# Tuning a nanobody against a Spiroplasma S1 domain

The surface this nanobody covers is a patch of β-strands and surrounding loops, where exposed aromatic side chains sit among lysines and aspartates. It belongs to an S1 motif domain-containing protein from Spiroplasma.

Target sequence: MGTIVNITITKIVDFGAFCDAEIDGKIYKGLIHISEIADAYVTNVADYVTVGQQMDGYVISVDESKDQAKLSLKRVSQ

Starting nanobody: QVQLQESGGGLVQAGGSLRLSCAASGRTFSTYKMGWYRQAPGKEREFVATINLRGSTKYADSVKGRFTISRDNAKNTVYLQMNSLKPEDTAVYYCAAAAPFDEYSIDLRIGEVDYWGQGTQVTVSS

The two are predicted to dock like this:
Amino acid sequence: MGTIVNITITKIVDFGAFCDAEIDGKIYKGLIHISEIADAYVTNVADYVTVGQQMDGYVISVDESKDQAKLSLKRVSQ
Amino acid sequence: QVQLQESGGGLVQAGGSLRLSCAASGRTFSTYKMGWYRQAPGKEREFVATINLRGSTKYADSVKGRFTISRDNAKNTVYLQMNSLKPEDTAVYYCAAAAPFDEYSIDLRIGEVDYWGQGTQVTVSS
Repeated sequence: MGTIVNITITKIVDFGAFCDAEIDGKIYKGLIHISEIADAYVTNVADYVTVGQQMDGYVISVDESKDQAKLSLKRVSQ
Repeated sequence: QVQLQESGGGLVQAGGSLRLSCAASGRTFSTYKMGWYRQAPGKEREFVATINLRGSTKYADSVKGRFTISRDNAKNTVYLQMNSLKPEDTAVYYCAAAAPFDEYSIDLRIGEVDYWGQGTQVTVSS
């Protein structure tokens, strides 16, 4: 939580992007909500990320019971 | 970042009705799963109702048939219509927003909540 990890974009949807996130050696299903992509108002997720793209993601929260994590792109550079 | 502000709470006699509103800031409201929780004195915060991005709803058993959650994406507002109120409904009611891992899931676990409102008091007198 509060760490920067490697992610790979797996799917783009209208409310954000899903990714695989490697956190402490384990792969989580990640979600980058559209509000966390950039400081600017984002209308189209596909303008910012592409399926298969590898990048840094900021870990907002982790749900160990479901192997899920919420990630941010805009917070990586903050 | 989303800010949530509840309104519509107050004092009401048992059997009465109240409508809570939760106004959300920002332009991404339609992309959140929304819900209501409540917390009575000395008790844990408990689930009341949720509505997902697509309008599907789920209710706690204790309020099913009496409460109705709805949303108006054009007004960035979620509502809770509370009918047939009972003294045990007395609590602070909190609006909740969560980024969804599934556009179809209607579950909203407390640990999934990303943003909370400040809460609005509902008091139901006997």

Every structure and binding change here is a computational prediction, not a laboratory observation. Each mutant is compared with the parent sequence, meaning the best design so far. Residues are numbered sequentially along each chain, without an antibody numbering scheme.

## 1. T31I+E103L

In CDR1, Thr31 touches target Phe15 and Ile34 and hydrogen-bonds to His33. In CDR3, Glu103 meets target Phe15 near the like-charged Asp14. The variant is predicted to bind much less strongly, and the parent sequence stays. No reliable pose emerges. Losing the threonine hydroxyl may matter, but either substitution could be responsible.

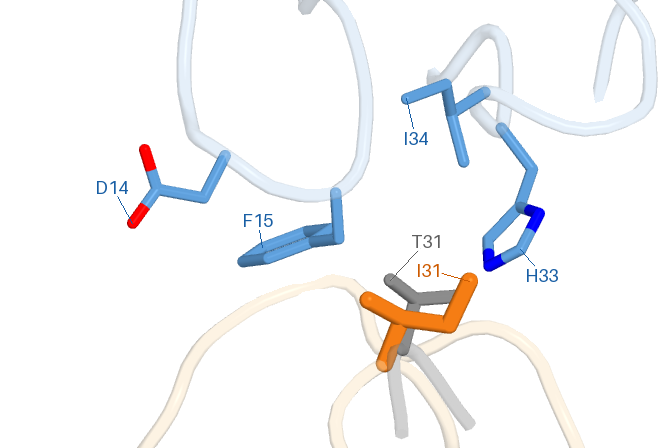
T31I beside target Asp14, Phe15, His33 and Ile34, with the old side chain gray, the new one orange and target residues blue. Only one of the repeated predictions is pictured each time, with dashes for its possible hydrogen bonds; some don't hold up in repeat predictions, and the text doesn't count them.

## 2. A99R+E103L

Ala99 in CDR3 rests on target His33, and its backbone hydrogen-bonds to Lys70. Binder Glu103, beside target Phe15, again becomes leucine. Together, the substitutions give a predicted affinity that is severely compromised, and both are dropped. With no dependable pose, crowding by arginine is only a guess.

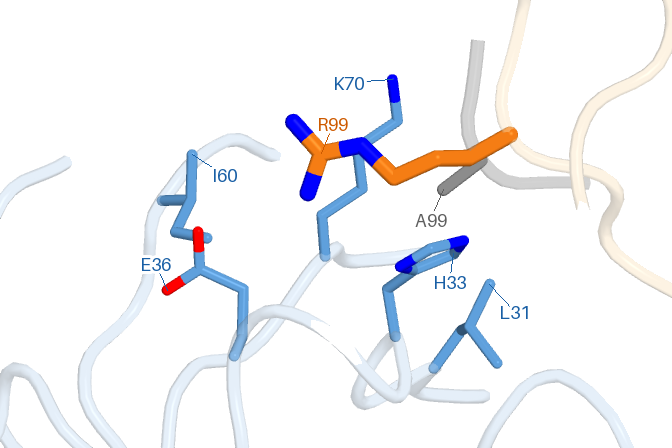
A99R among target Leu31, His33, Glu36, Ile60 and Lys70.

## 3. T31H+Y32F+S56R

Binder Thr31 and Tyr32 hydrogen-bond to target His33 and Ser35 respectively, while Ser56 in CDR2 makes no lasting contact. These substitutions leave the nanobody a stronger predicted binder, and all three enter the parent sequence.

His31 keeps the backbone bond to target His33, Phe32 lies against His33 and Ser35, and binder Thr28 and Ala99 gain packing on target Ser35 and Lys70. Better packing may outweigh the lost side-chain hydrogen bonds, though no single substitution can take the credit.

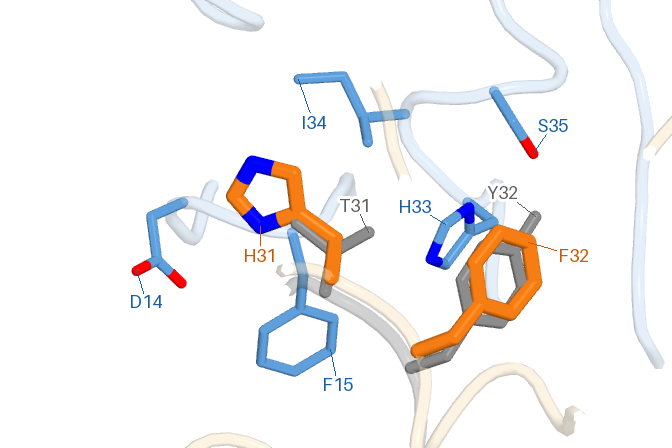
T31H and Y32F near target Phe15, His33, Ile34 and Ser35.

## 4. F101D

Phe101 in CDR3 spreads across target Gly30, Leu31, Gln68, Ala69 and Lys70. Modelled affinity after F101D stands below that of the parent sequence, so phenylalanine stays. Asp101 forms a salt bridge with target Lys66, but the ring's contacts vanish, and binder Ala99 lets go of target Lys70. An ion pair apparently cannot replace broad packing on the strands.

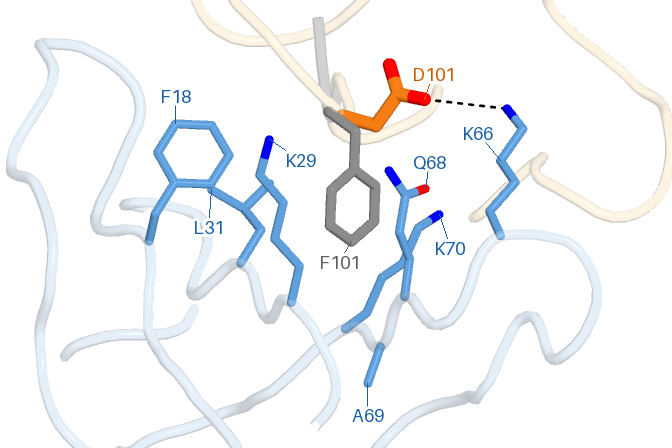
F101D with target Leu31, Lys66, Gln68, Ala69 and Lys70.

## 5. L53D+A99S+D114T

Leu53 in CDR2 touches target Phe15. In CDR3, Ala99 contacts target His33 and Lys70, and Asp114 forms a salt bridge with that lysine. The prediction flags a large possible affinity loss, and the mutant is discarded. No convincing pose remains, perhaps because a hydrophobic contact and a charge pair are removed together.

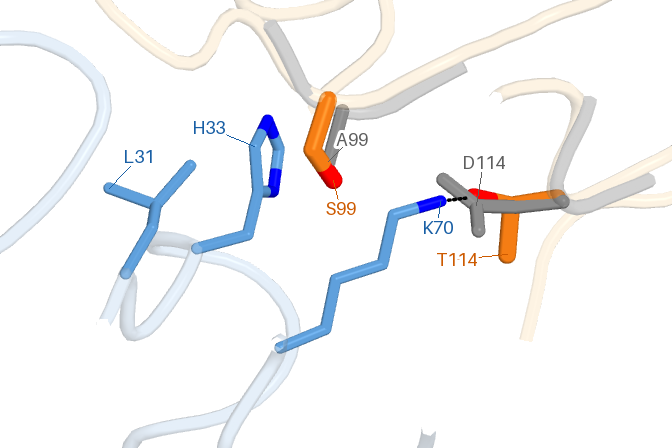
A99S and D114T near target Leu31, His33 and Lys70.

## 6. P100L

Pro100 in CDR3 sits against target Phe15. Once P100L is made, the modelled interaction is badly undermined, so proline stays. The nanobody cannot be placed with confidence. Since leucine is also hydrophobic, proline's compact ring or its constraint on the backbone may be what counts.

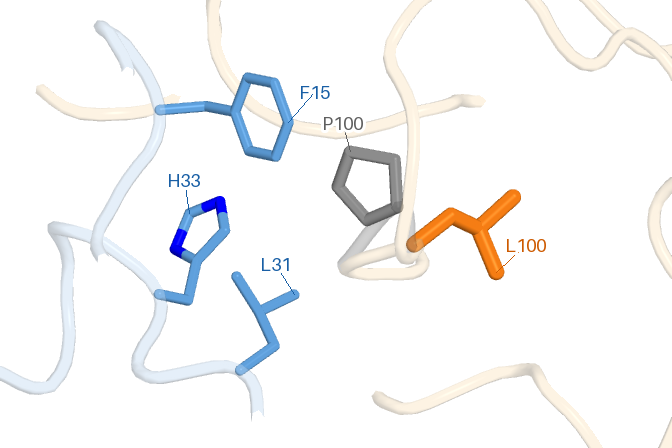
P100L beside target Phe15, Leu31 and His33.

## 7. P100E

The same proline on target Phe15 now becomes glutamate. The P100E variant is predicted to bind less strongly and is not kept. Glu100 only grazes target Phe15 and Leu31, suggesting that a flexible, charged chain cannot reproduce proline's fit against the aromatic ring.

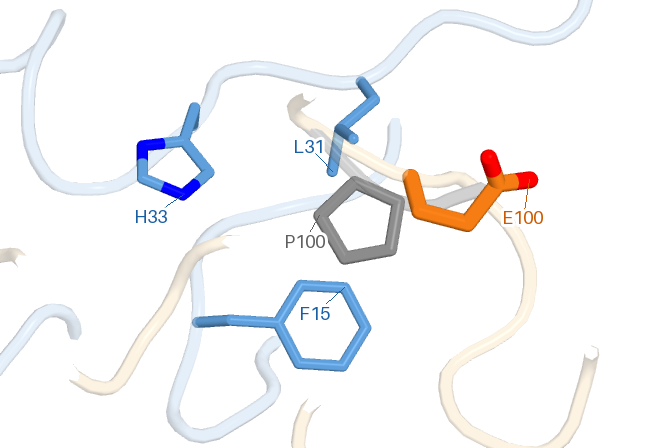
P100E beside target Phe15, Leu31 and His33.

## 8. T28L+E112D

Thr28 in CDR1 touches target Ile34 and Ser35. Glu112 in CDR3 pairs with target Lys66 and makes a backbone hydrogen bond to Lys70. Introduced into the binder, T28L+E112D lowers the computed affinity, and the parent sequence stands.

Leu28 adds contact with target Tyr41. Asp112 keeps the backbone bond but loses the salt bridge and lies near target Asp63. The shorter acid may cost more than the leucine gains.

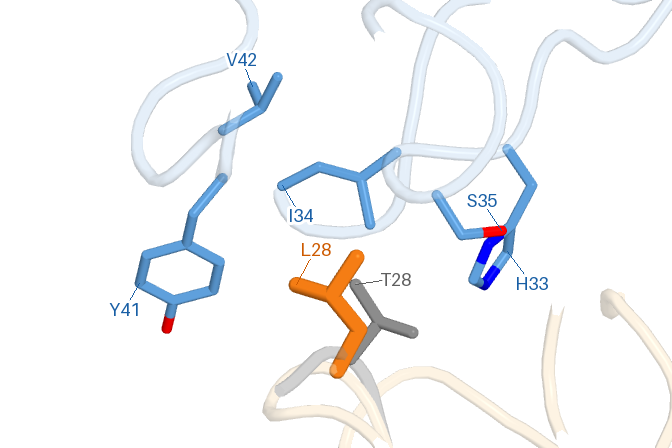
T28L near target Ile34, Ser35, Tyr41 and Val42.

## 9. I106A

Ile106 lies in CDR3 and has no persistent contact with the target. I106A leaves the nanobody a much stronger predicted binder and joins the parent sequence.

Ala106 makes no lasting contact either. Elsewhere, binder His31 gains contact with target Asp14, binder Glu103 is no longer close to that acid, and binder Ala99 loses its backbone bond to target Lys70. The loop may settle differently, but these contacts do not explain so large a gain.

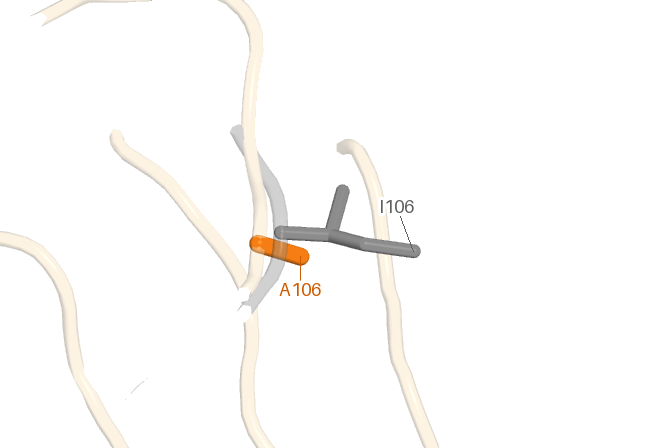
I106A, with no target residue close enough to be drawn.

## 10. A98S+P100N+E112R

In CDR3, Ala98 brushes target Lys70, Pro100 rests on target Phe15, and Glu112 pairs with target Lys66. Predicted affinity after these substitutions stands far below that of the parent sequence, and none is kept.

Ser98 changes little, and Asn100 only skims target Phe15, although binder Glu103 now touches that ring. Arg112 loses the salt bridge and brings positive charge near target Lys70. Both looser packing and repulsion plausibly contribute.

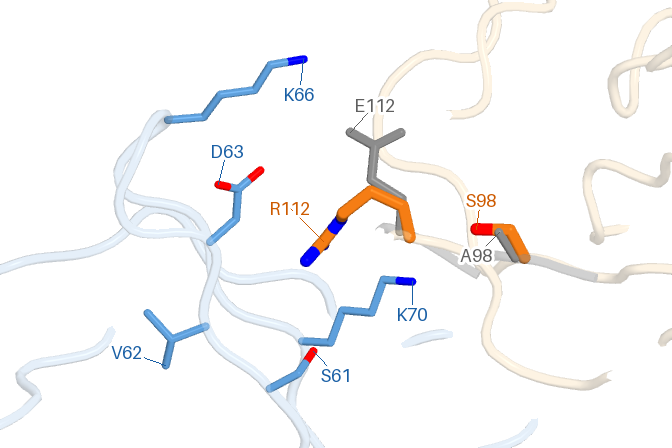
E112R and A98S with target Asp63, Lys66 and Lys70.

## 11. H31I+A99P

Binder His31 touches target Asp14, Phe15 and Ile34 and bonds through its backbone to His33. Binder Ala99 contacts target His33 and Lys70. This pair is flagged for a large predicted affinity loss and set aside. No trustworthy pose appears. Isoleucine may fit poorly, or proline may distort CDR3.

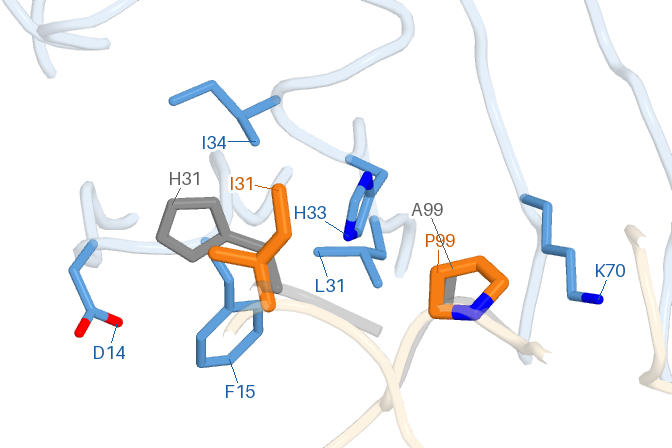
H31I and A99P among target Phe15, His33, Ile34 and Lys70.

## 12. H31I+F32Y+A98S

Binder His31 lies against target Asp14, Phe15 and Ile34, neighboring Phe32 meets target His33 and Ser35, and Ala98 just reaches target Lys70. Once all three are replaced, the computed interaction is severely undermined, and the parent sequence is retained. Again there is no reliable pose. That recurring result casts suspicion on Ile31, though it is never tested alone.

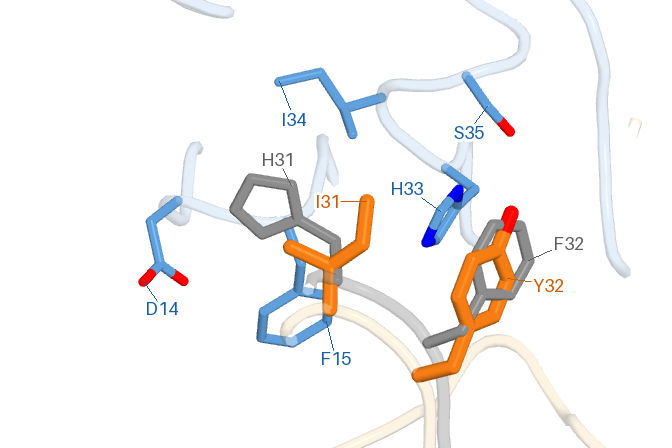
H31I and F32Y near target Phe15, His33, Ile34 and Ser35.

## 13. F32T+A99L+R109D

Binder Phe32 and Ala99 both lean on target His33, while Arg109 in CDR3 sits near the like-charged target Lys66. This variant is expected to bind much less strongly and is dropped.

Asp109 gains a salt bridge with target Lys66, and Leu99 keeps alanine's partners. However, Thr32 scarcely reaches target His33, and binder His31 loses target Asp14. The new charge pair seems unable to offset poorer CDR1 packing.

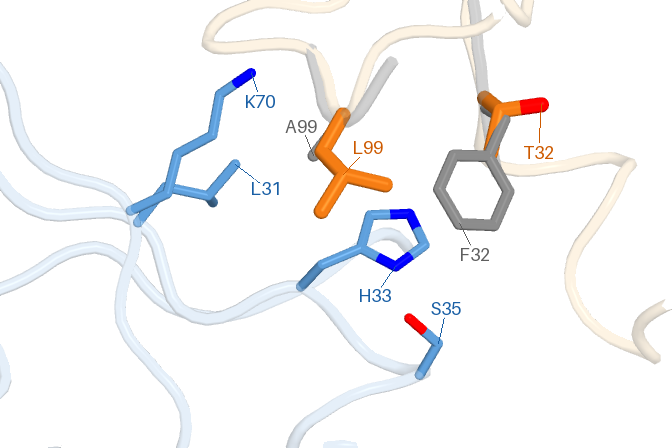
A99L and F32T with target Leu31, His33, Ser35 and Lys70.

## 14. A99W

Binder Ala99, against target His33 and Lys70, now changes alone. Introducing tryptophan gives an expected affinity that is compromised, so alanine stays. Trp99 additionally reaches target Leu31, Ile32, Glu36 and Ile60, but CDR1 gives up contacts with target Asp14, Ile34 and Ser35. Bulk in one loop appears to unseat another.

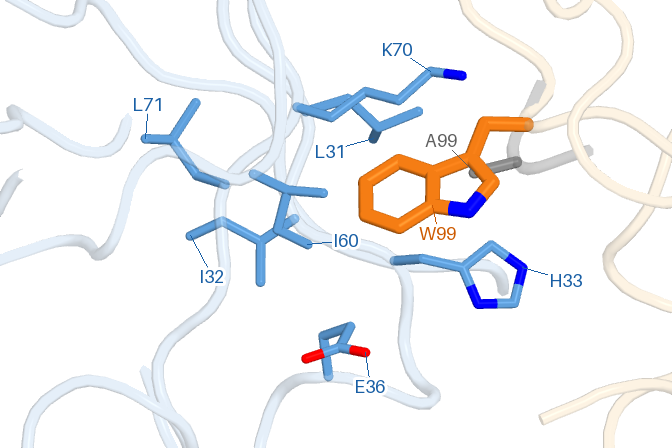
A99W among target Leu31, Ile32, His33, Glu36, Ile60 and Lys70.

## 15. R54G+A99Q+D114W

Arg54 in CDR2 forms a salt bridge with target Asp14, as binder Asp114 does with target Lys70. Binder Ala99 touches that lysine and target His33. The substitutions leave a far weaker predicted binder, which is not carried forward. It has no credible pose, plausibly because both salt bridges are removed at once.

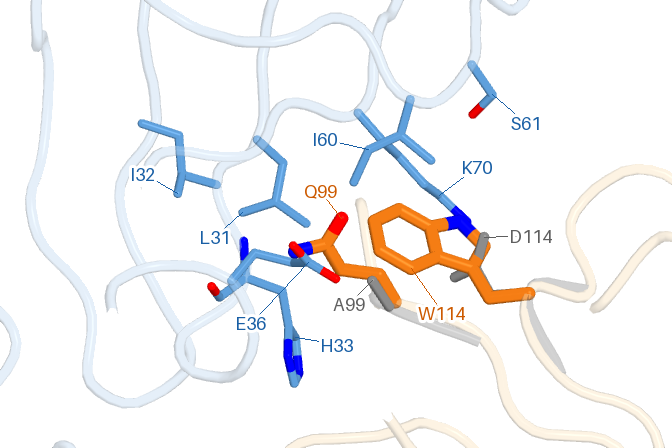
A99Q and D114W laid onto the parent's pose, near target Leu31, His33, Glu36 and Lys70.

## 16. H31Q+A99V

Binder His31 contacts target Asp14, Phe15 and Ile34, and binder Ala99 meets target His33 and Lys70. Modelled affinity after H31Q+A99V stands below that of the parent sequence, which stays. Val99 adds target Leu31, but Gln31 loses target Asp14 and Phe32 loses target Ser35. As with tryptophan, extra bulk at position 99 may disturb CDR1.

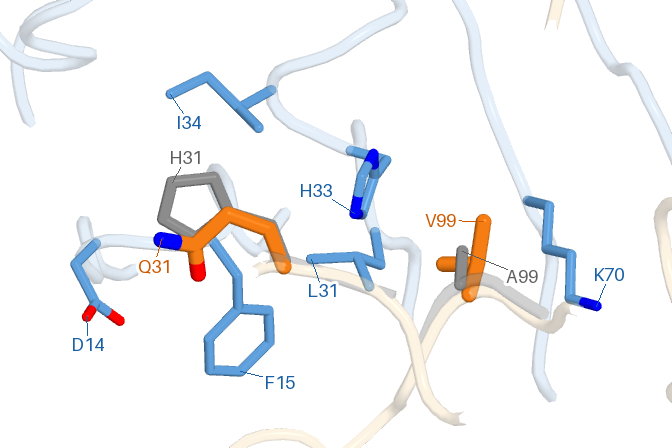
H31Q and A99V with target Asp14, Phe15, Leu31, His33 and Lys70.

## 17. T28H+H31S

In CDR1, Thr28 touches target Ile34 and Ser35, while His31 touches target Asp14, Phe15 and Ile34. Once T28H+H31S is made, the predicted interaction is strengthened, and this mutant becomes the parent sequence.

His28 adds packing on target Tyr41 and a hydrogen bond to the Val42 backbone, while binder Arg27 bonds to the backbone of target Asp39. Ser31 retains only target Phe15 and the backbone bond to His33. The wider grip on the target loop probably outweighs what is lost.

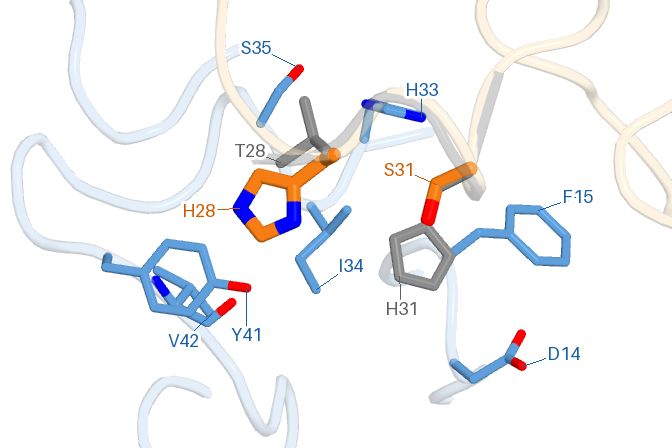
T28H and H31S near target Phe15, His33, Ile34, Tyr41 and Val42.

## 18. F32R+P100R

Binder Phe32 rests on target His33, and binder Pro100 on target Phe15. The prediction flags a large possible affinity loss, so neither arginine is kept. No dependable pose is found. Long, charged chains are presumably poor replacements for rings that sit against other rings.

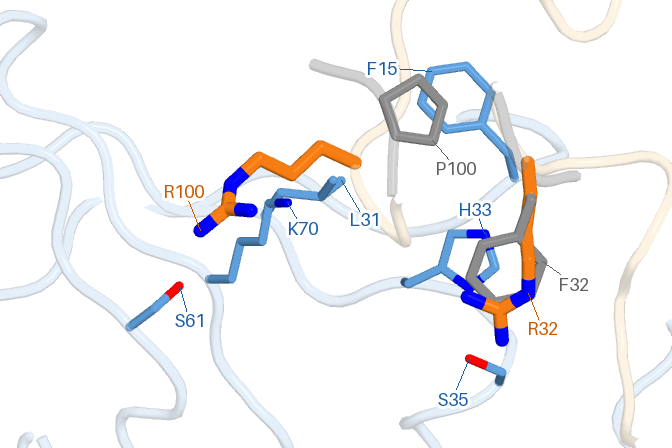
P100R and F32R laid onto the parent's pose, near target Phe15, His33, Ser35 and Lys70.

## What this target wants

The best design carries T28H+T31S+Y32F+S56R+I106A. It is predicted to bind far better than the starting nanobody, with a confidently modelled interface.

Final sequence: QVQLQESGGGLVQAGGSLRLSCAASGRHFSSFKMGWYRQAPGKEREFVATINLRGRTKYADSVKGRFTISRDNAKNTVYLQMNSLKPEDTAVYYCAAAAPFDEYSADLRIGEVDYWGQGTQVTVSS

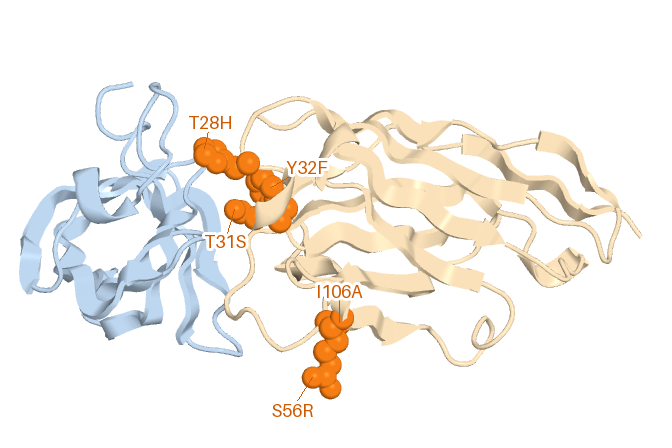
The whole final complex, with the target pale blue, the binder pale orange and side chains that differ from the start as orange spheres.

The predictions favor close packing around target Phe15, His33 and Lys70. Binder Pro100 and Phe101 have the clearest support, since replacing either alone lowers predicted affinity: they supply a rigid ring on target Phe15 and an aromatic face across the strands. Binder Leu53 adds hydrophobic contact with that phenylalanine. Alanine is favored at position 99, and also at 106, away from the interface.

In CDR1, the favored combination is histidine at 28 reaching target Tyr41 and Val42, a polar residue at 31 whose backbone bonds to target His33, and phenylalanine at 32. Around this core, binder Arg54, Glu112 and Asp114 pair with target Asp14, Lys66 and Lys70 respectively. The evidence for these positions comes from combined substitutions, so it is less certain.

The predictions argue against isoleucine at 31, added bulk at 99, replacing the rings at 32, 100 or 101, and giving up the established salt bridges. They favor new contacts that leave this core seated.